Designing a minibinder against a GFA family protein

The target is a GFA family protein from Phenylobacterium.

Target sequence: MSEPANVRVCHCRLCQRWTGAPFFARAIFLAETFEWSGETTSAETSPRIVRRSCARCGTPLFACPNDPPARIGVAIATCDDRDALTPTVHIWTSAKVGWLSLDDGLDQDLETYVARPPRS

Starting binder sequence: MAEVSDEEWREIVRKAKEKAERLGAIFFRLREPGGLGSIHIFDPRRPDKRLVLIGMPAEEALRRLDA

Structure prediction before any mutation:
């Protein structure tokens, strides 16, 4: 079974608006094929990314680009093993709320994710 | 990260879909290059419990699906 390619905390405005939180932490999985089922609602707040939530309780679940093969962002706060899914980077820190200080020592990308080697 | 054969993957996916159907849950799965994949089951009636199968051998994934 796979492990995430990376785990990131996104500060972009679309993630803020979708979740109602100041940031959105997600685990990135590489997908050659992707399948989902069940009652979801979609938020097409970006022409290239569909964000899906549970239709019953509103929980944000995953974000999927429109075209496969894809990088699928899975919401980590909803996972049973959420503490094992450790972020390595903040992205879109140019849109971070001003009252939040980031003192965790993680890399900070002003905009989109900057590719880097996996941590060993 | 543990590789899963196509046969093992098909069995894991079949069991995961059956479990999600019984629960009325949301199911999603990702097949990755190199014999990797992940399974995610979210039951909105049990928001404190979400099954995520990552970073484990196939036999452990199957055991968790049977629980």
């Amino acid at each position: 079974m796979s492990e995430p390619a990376n785990v990131r905390v996104c500060h972009c405005r679309l993630c803020q608006r979708w979740t109602g939180a100041p940031f959105f932490a997600r685990a990135i999985f590489l997908a050659e094929t992707f399948e989902w089922s069940g009652e979801t609602t979609s938020a097409e707040t970006s022409p290239r990314i569909v964000r899906r939530s549970c239709a019953r309780c509103g929980t944000p679940l995953f974000a999927c680009p429109n075209d496969p093969p894809a990088r699928i962002g899975v919401a980590i706060a909803t996972c049973d093993d959420r503490d094992a899914l450790t972020p390595t980077v903040h992205i879109w820190t140019s849109a971070k709320v001003g009252w939040l200080s980031l003192d965790d020592g993680l890399d900070q990308d002003l905009e989109t994710y900057v590719a880097r080697p996996p941590r060993s | 990260m543990a590789e899963v054969s196509d046969e093992e993957w098909r069995e894991i996916v079949r069991k995961a879909k059956e479990k999600a159907e019984r629960l009325g849950a949301i199911f999603f799965r990702l097949r990755e290059p190199g014999g990797l994949g992940s399974i995610h089951i979210f039951d909105p009636r049990r928001p404190d419990k979400r099954l995520v199968l990552i970073g484990m051998p196939a036999e452990e994934a199957l055991r968790r699906l049977d629980a």

All structures and binding changes described here come from a computational model's assessment of predicted interfaces, and none is measured.

1. Q: The starting binder is the first parent sequence, meaning the best design so far. What does the replacement I26M do to it?

A: The variant is predicted to bind far worse. Ile26, on the binder's first strand, nestles among target Gly38, Glu39, Thr40, Cys54 and Leu61. With methionine there, the model finds no reliable placement for the binder. Both side chains are hydrophobic, so the site may need the compact, branched shape of isoleucine.

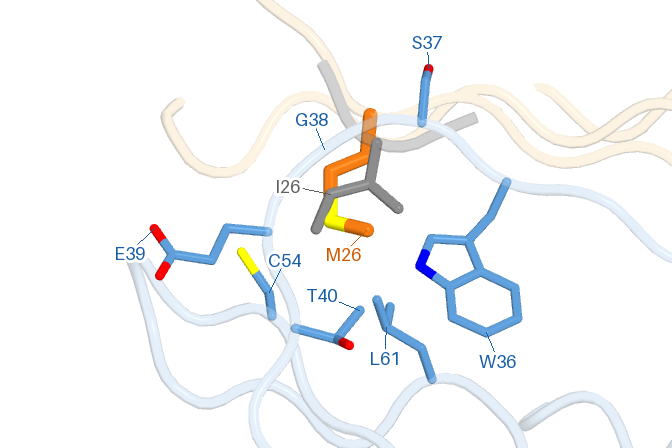
I26M beside target Gly38, Glu39, Thr40, Cys54 and Leu61, with the old side chain gray, the new one orange and target residues blue. These views use one predicted model apiece and draw its polar contacts as dashes; only those that persist from model to model count as bonds in the text.

2. Q: How do L30F and I39L fare together?

A: The model predicts weaker binding. Leu30, on the binder's first strand, lies against target Ala31, Phe34 and Ile72, and phenylalanine also reaches Phe29 and Val74. Binder position 39, on the second strand, only grazes target Met1 with either residue. The added contacts do not explain the decline. The ring may fit awkwardly, but either replacement could be responsible.

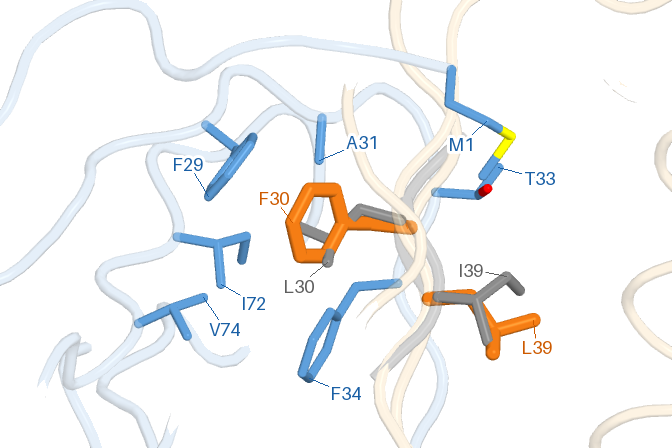
L30F and I39L with target Met1, Phe29, Ala31, Phe34, Ile72 and Val74.

3. Q: What follows from I26K with K49H?

A: This variant is much less likely to bind, by the model, and cannot be placed with confidence. Lys49, in a binder loop, only brushes target Asp80 in the parent sequence, whereas Ile26 is well surrounded. A charge beside target Cys54 and Leu61 is the likelier problem, especially as changing position 26 alone is so costly in variant 1.

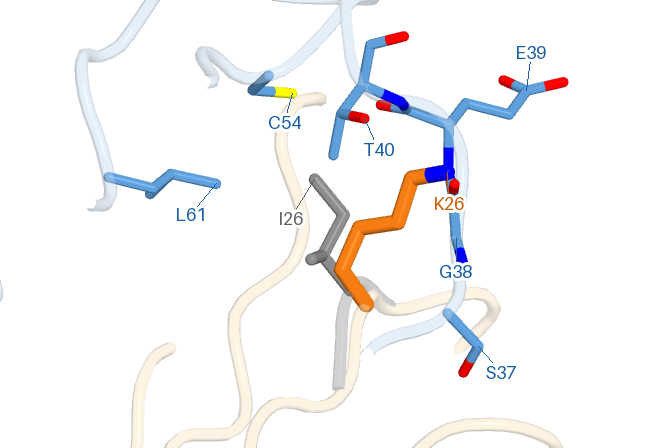
I26K, with the variant overlaid on the parent sequence's pose, near target Gly38, Glu39, Thr40, Cys54 and Leu61.

4. Q: What is the effect of I39K and L53I?

A: Predicted binding is far weaker, and no dependable complex emerges. Binder Ile39 and Leu53, on the second and third strands, have only glancing contact with target Met1, so the interface offers little explanation. These hydrophobic residues may instead support the binder's own fold.

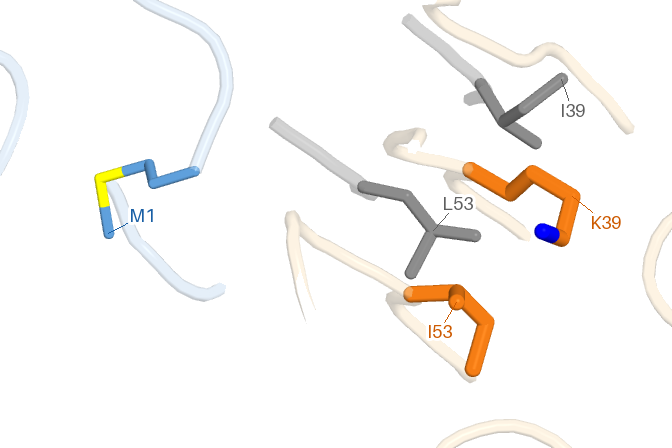
I39K and L53I with target Met1.

5. Q: How does R31H perform alongside I39L?

A: The pair is predicted to bind much worse. In the parent sequence, binder Arg31 hydrogen-bonds backbone to backbone with target Glu32 and Thr33, as paired strands do. The variant has no convincing bound arrangement. Since variant 2 stays docked while carrying I39L, suspicion falls on R31H. Histidine offers the same backbone groups, so any effect on the pairing would be indirect.

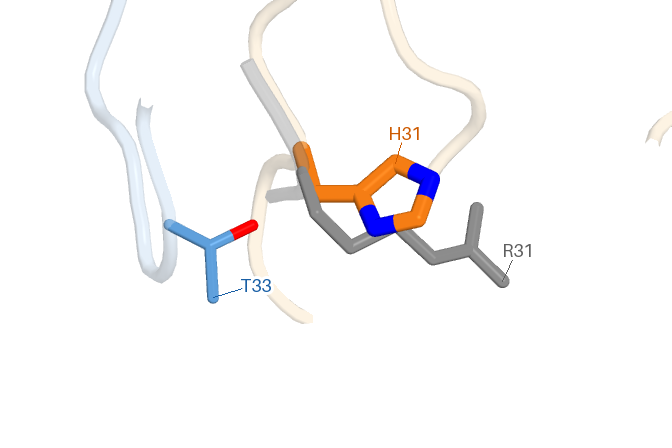
R31H next to target Thr33.

6. Q: What happens with R50Q and A61E?

A: By the model, binding becomes less likely. From a binder loop, Arg50 hydrogen-bonds to target Thr78 and the backbone of Ala75, and rests against Thr78 and Cys79. The shorter glutamine keeps only this position's backbone hydrogen bond to target Asp80. In the binder's second helix, Glu61 loses the contact alanine makes with target Met1, and binder Met1, Ala2 and Val4 also lose contacts with the target's N-terminus. Losses at either site could outweigh the packing gained elsewhere.

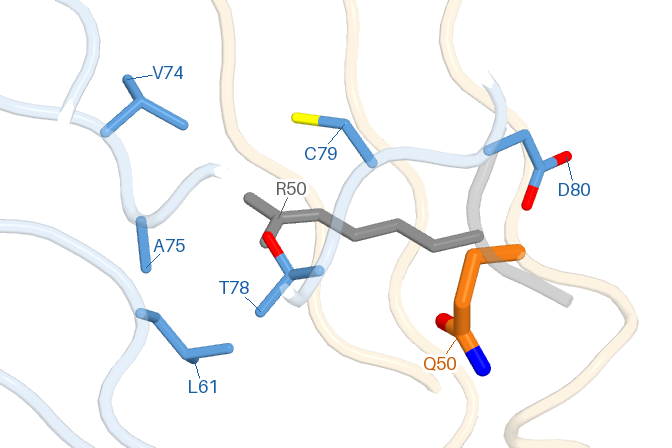
R50Q among target Ala75, Thr78, Cys79 and Asp80.

7. Q: What do G37N and R45Q do in combination?

A: This variant is predicted to bind more weakly. R45Q removes a positive charge from a binder loop near target Arg56, which should ease repulsion. However, Gly37 on the binder's second strand makes backbone hydrogen bonds with target Ser2, while Asn37 has no lasting target contact. Contacts between the two N-termini also disappear. Glycine may allow a close approach that asparagine prevents.

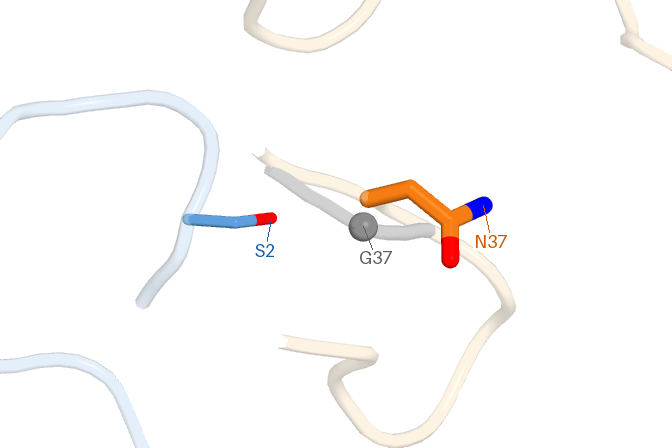
G37N beside target Ser2.

8. Q: How does the binder respond to F27Y with F42L?

A: It is predicted to bind far worse, and its position on the target becomes uncertain. Binder Phe27 pairs through its backbone with target Ser37, which tyrosine should also manage. Phe42, on the binder's second strand, covers target Cys54, Cys57, Thr59 and Leu61. Leucine may be too small to span that patch, although its effect is not tested alone.

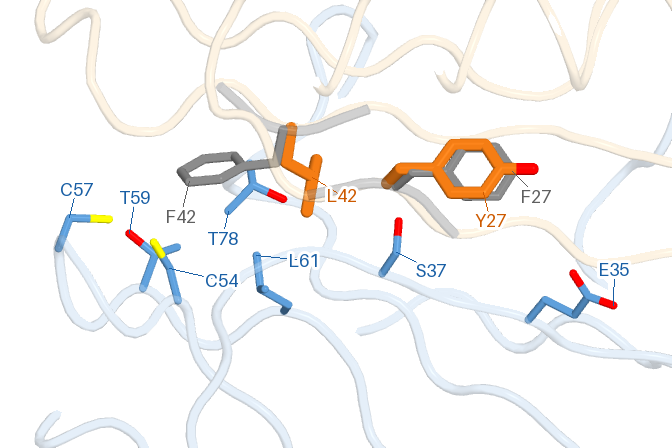
F42L and F27Y with target Glu35, Ser37, Cys54, Cys57, Thr59 and Leu61.

9. Q: What if F27Y is paired with G37N?

A: The prediction is for weaker binding. Binder Tyr27 keeps the backbone pairing with target Ser37 and adds packing and a hydrogen bond to Glu35. Binder Asn37 again loses target Ser2, and the same N-terminal contacts vanish as in variant 7. The repetition points to G37N as the liability, while the well-seated tyrosine suggests that F42L is the greater problem in variant 8.

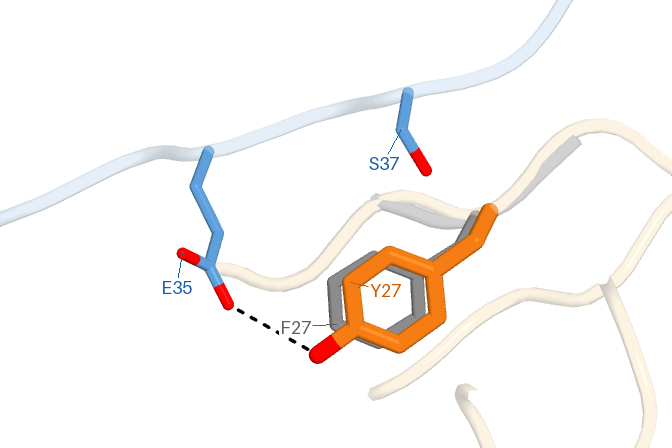
F27Y alongside target Glu35 and Ser37.

10. Q: What does V52S do alone?

A: The variant is predicted to bind better and becomes the parent sequence. On the binder's third strand, Ser52 keeps valine's contact with target Cys79 and adds a backbone hydrogen bond to Asp80. Binder Ile54 now reaches target Leu85, though binder Arg50 loosens its hold on target Thr78 and Asp80. A small polar residue may let the strand settle closer to this acidic target loop.

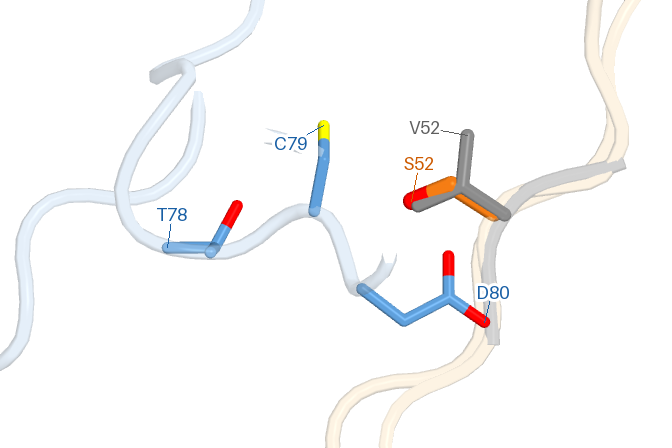
V52S near target Thr78, Cys79 and Asp80.

11. Q: What comes of I12E?

A: Modelled binding falls sharply, leaving no trustworthy docking position. Ile12, in the binder's first helix, scarcely meets target Met1, so lost contacts explain little. A charge here may disturb how the helix sits against the rest of the binder.

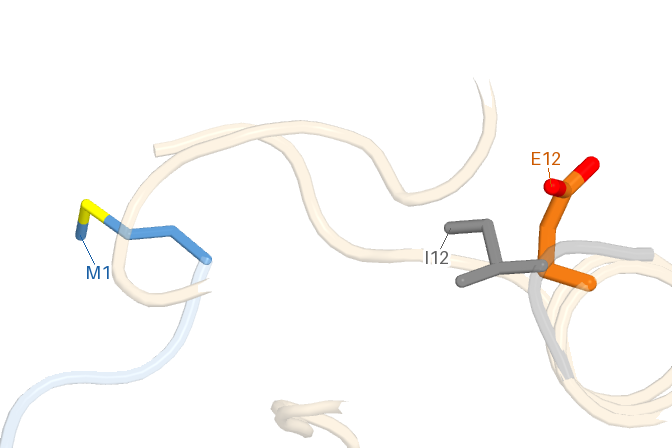
I12E with target Met1.

12. Q: How do L36Y and R50P affect binding?

A: The variant is predicted to bind more tightly, and both replacements are carried forward. Binder Arg50 by now only skims target Thr78 and Asp80, whereas Pro50 sits against Thr78, Cys79 and Asp80. Binder Ser52 gains a hydrogen bond to the backbone of target Asp80, while binder Ile54 leaves target Leu85. On the binder's second strand, Tyr36 touches target Ser2 as leucine does. Proline may stiffen the binder loop in a suitable shape, but the gain belongs to the pair.

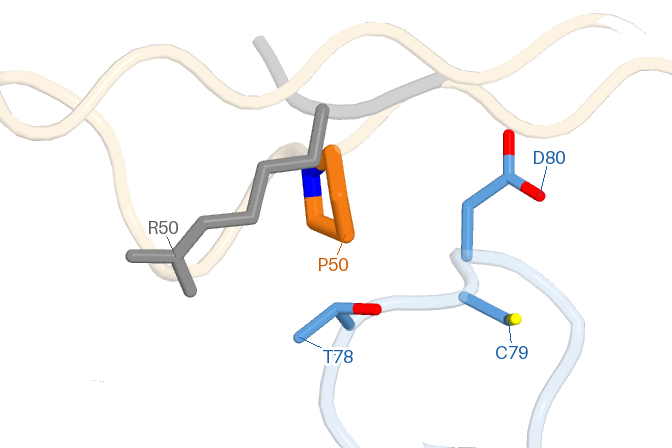
R50P beside target Thr78, Cys79 and Asp80.

13. Q: What results from W9F with L30I?

A: The model rates this variant more likely to bind, making it the new parent sequence. Binder Ile30 keeps leucine's contacts with target Ala31, Phe34 and Ile72 and adds Phe29, and its neighbor Arg29 gains packing against target Thr33. In the binder's first helix, Trp9 has only a faint contact with target Met1 at this stage, and Phe9 has no stable one. Isoleucine favors strands and may fit this hydrophobic patch without the bulk of Phe30 in variant 2, though W9F could also contribute.

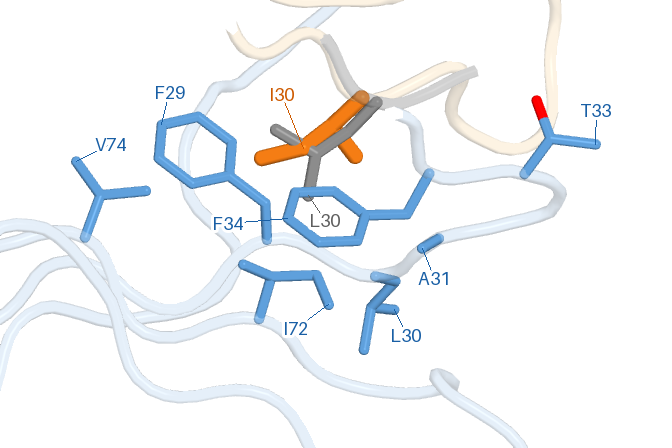
L30I among target Phe29, Ala31, Phe34 and Ile72.

14. Q: How does E32Y change the prediction?

A: The variant is expected to bind worse. Glu32, on the binder's first strand, leans on target Phe29 and lies near the like-charged target Glu3. Tyrosine removes that repulsion but trades Phe29 for target Leu30 and Ala31. The Phe29 contact may be worth more than the relief of charge.

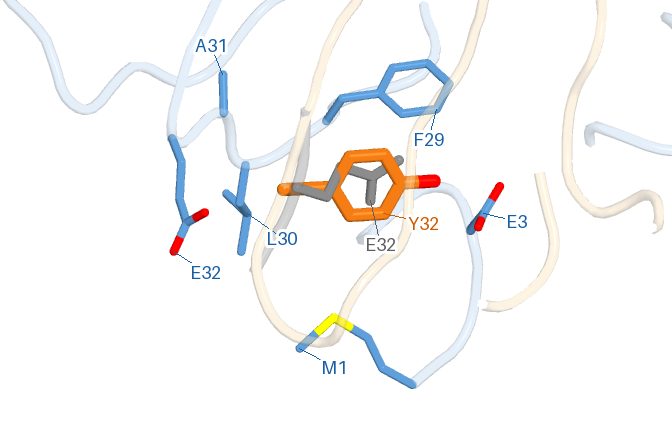
E32Y with target Glu3, Phe29, Leu30 and Ala31.

15. Q: What do E32P and P50K bring?

A: Binding is predicted to be much weaker. Binder Pro32 touches target Ser2 in place of Phe29. Binder Lys50 forms a salt bridge with target Asp80 and a hydrogen bond to the Thr78 backbone, but gives up Cys79. The whole binder shifts, and its Ile26, Phe28 and Arg29 lose contacts with target Thr40, Val74 and the Thr33 backbone, respectively. Adding proline may distort the strand, or removing it may loosen the loop. Either way, the new salt bridge does not compensate.

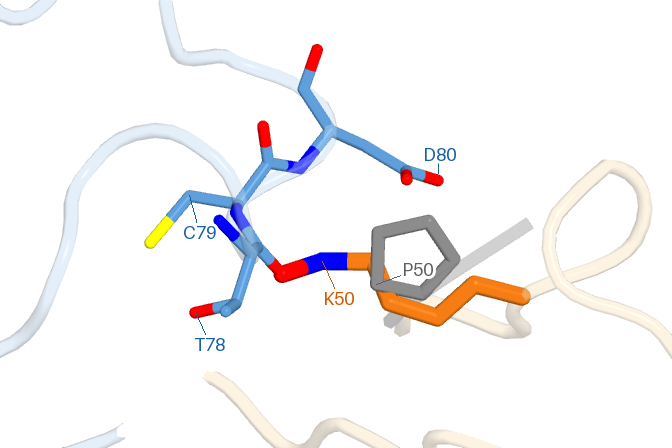
P50K next to target Thr78, Cys79 and Asp80.

16. Q: What is the outcome of F28N?

A: The variant is far less likely to bind, by the model. Phe28, on the binder's first strand, fits against target Phe34, Trp36, Phe62 and Val74. Asparagine reaches only Phe34 and Trp36, and binder Arg29 loses its hydrogen bonds and packing with target Thr33. A small polar amide probably leaves this hydrophobic pocket underfilled and unsettles the strand around it.

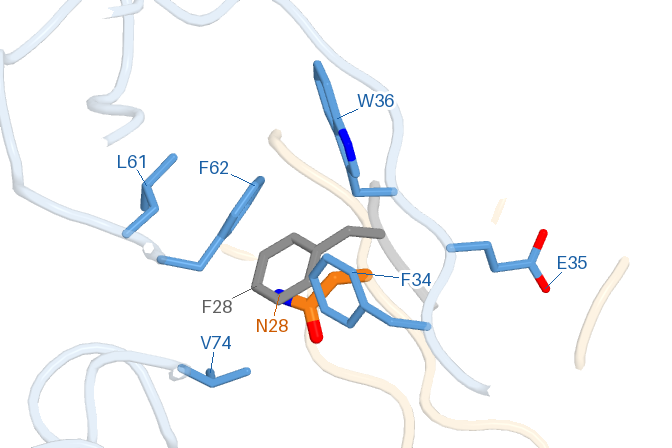
F28N among target Phe34, Trp36, Phe62 and Val74.

The best design overall is variant 13, which carries W9F, L30I, L36Y, R50P and V52S. It is predicted to bind far better than the starting binder, and its interface is modelled with confidence.

Final binder sequence: MAEVSDEEFREIVRKAKEKAERLGAIFFRIREPGGYGSIHIFDPRRPDKPLSLIGMPAEEALRRLDA

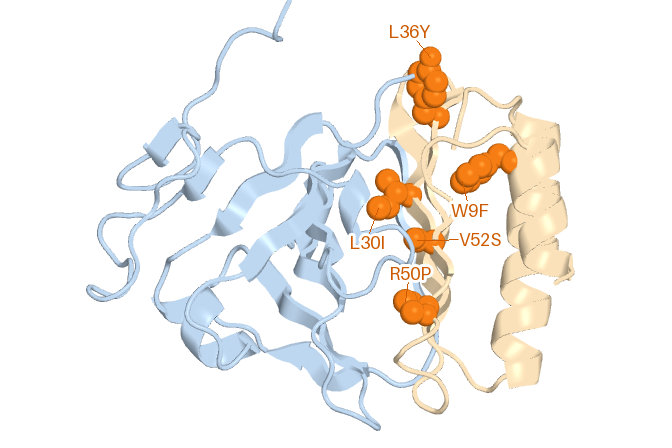
The final complex, with the target pale blue, the binder pale orange and the side chains that differ from the start as orange spheres.

For this target, the predictions favor a binder strand whose residues 27, 29 and 31 pair with the target backbone from Glu32 to Ser37. Between them belong hydrophobic side chains of particular shapes: branched Ile26, aromatic Phe28 and a medium-sized aliphatic residue such as Ile30. Binder Phe42 covers the patch around target Cys54 and Leu61, and binder Lys17 and Arg29 supply positive partners for target Glu35. Against the target loop from Thr78 to Asp80, the model prefers compact residues, with a small polar Ser52 and, in that setting, Pro50.

The predictions also favor keeping binder Gly37, Arg31, Glu32 and the hydrophobic residues at 12, 39 and 53, though several of these are changed only in pairs. They argue against long or charged side chains at binder position 26, a small polar one at 28, and new charges at positions that may support the fold. An added hydrogen bond or salt bridge is not expected to rescue a variant that disturbs the main strand and its hydrophobic contacts.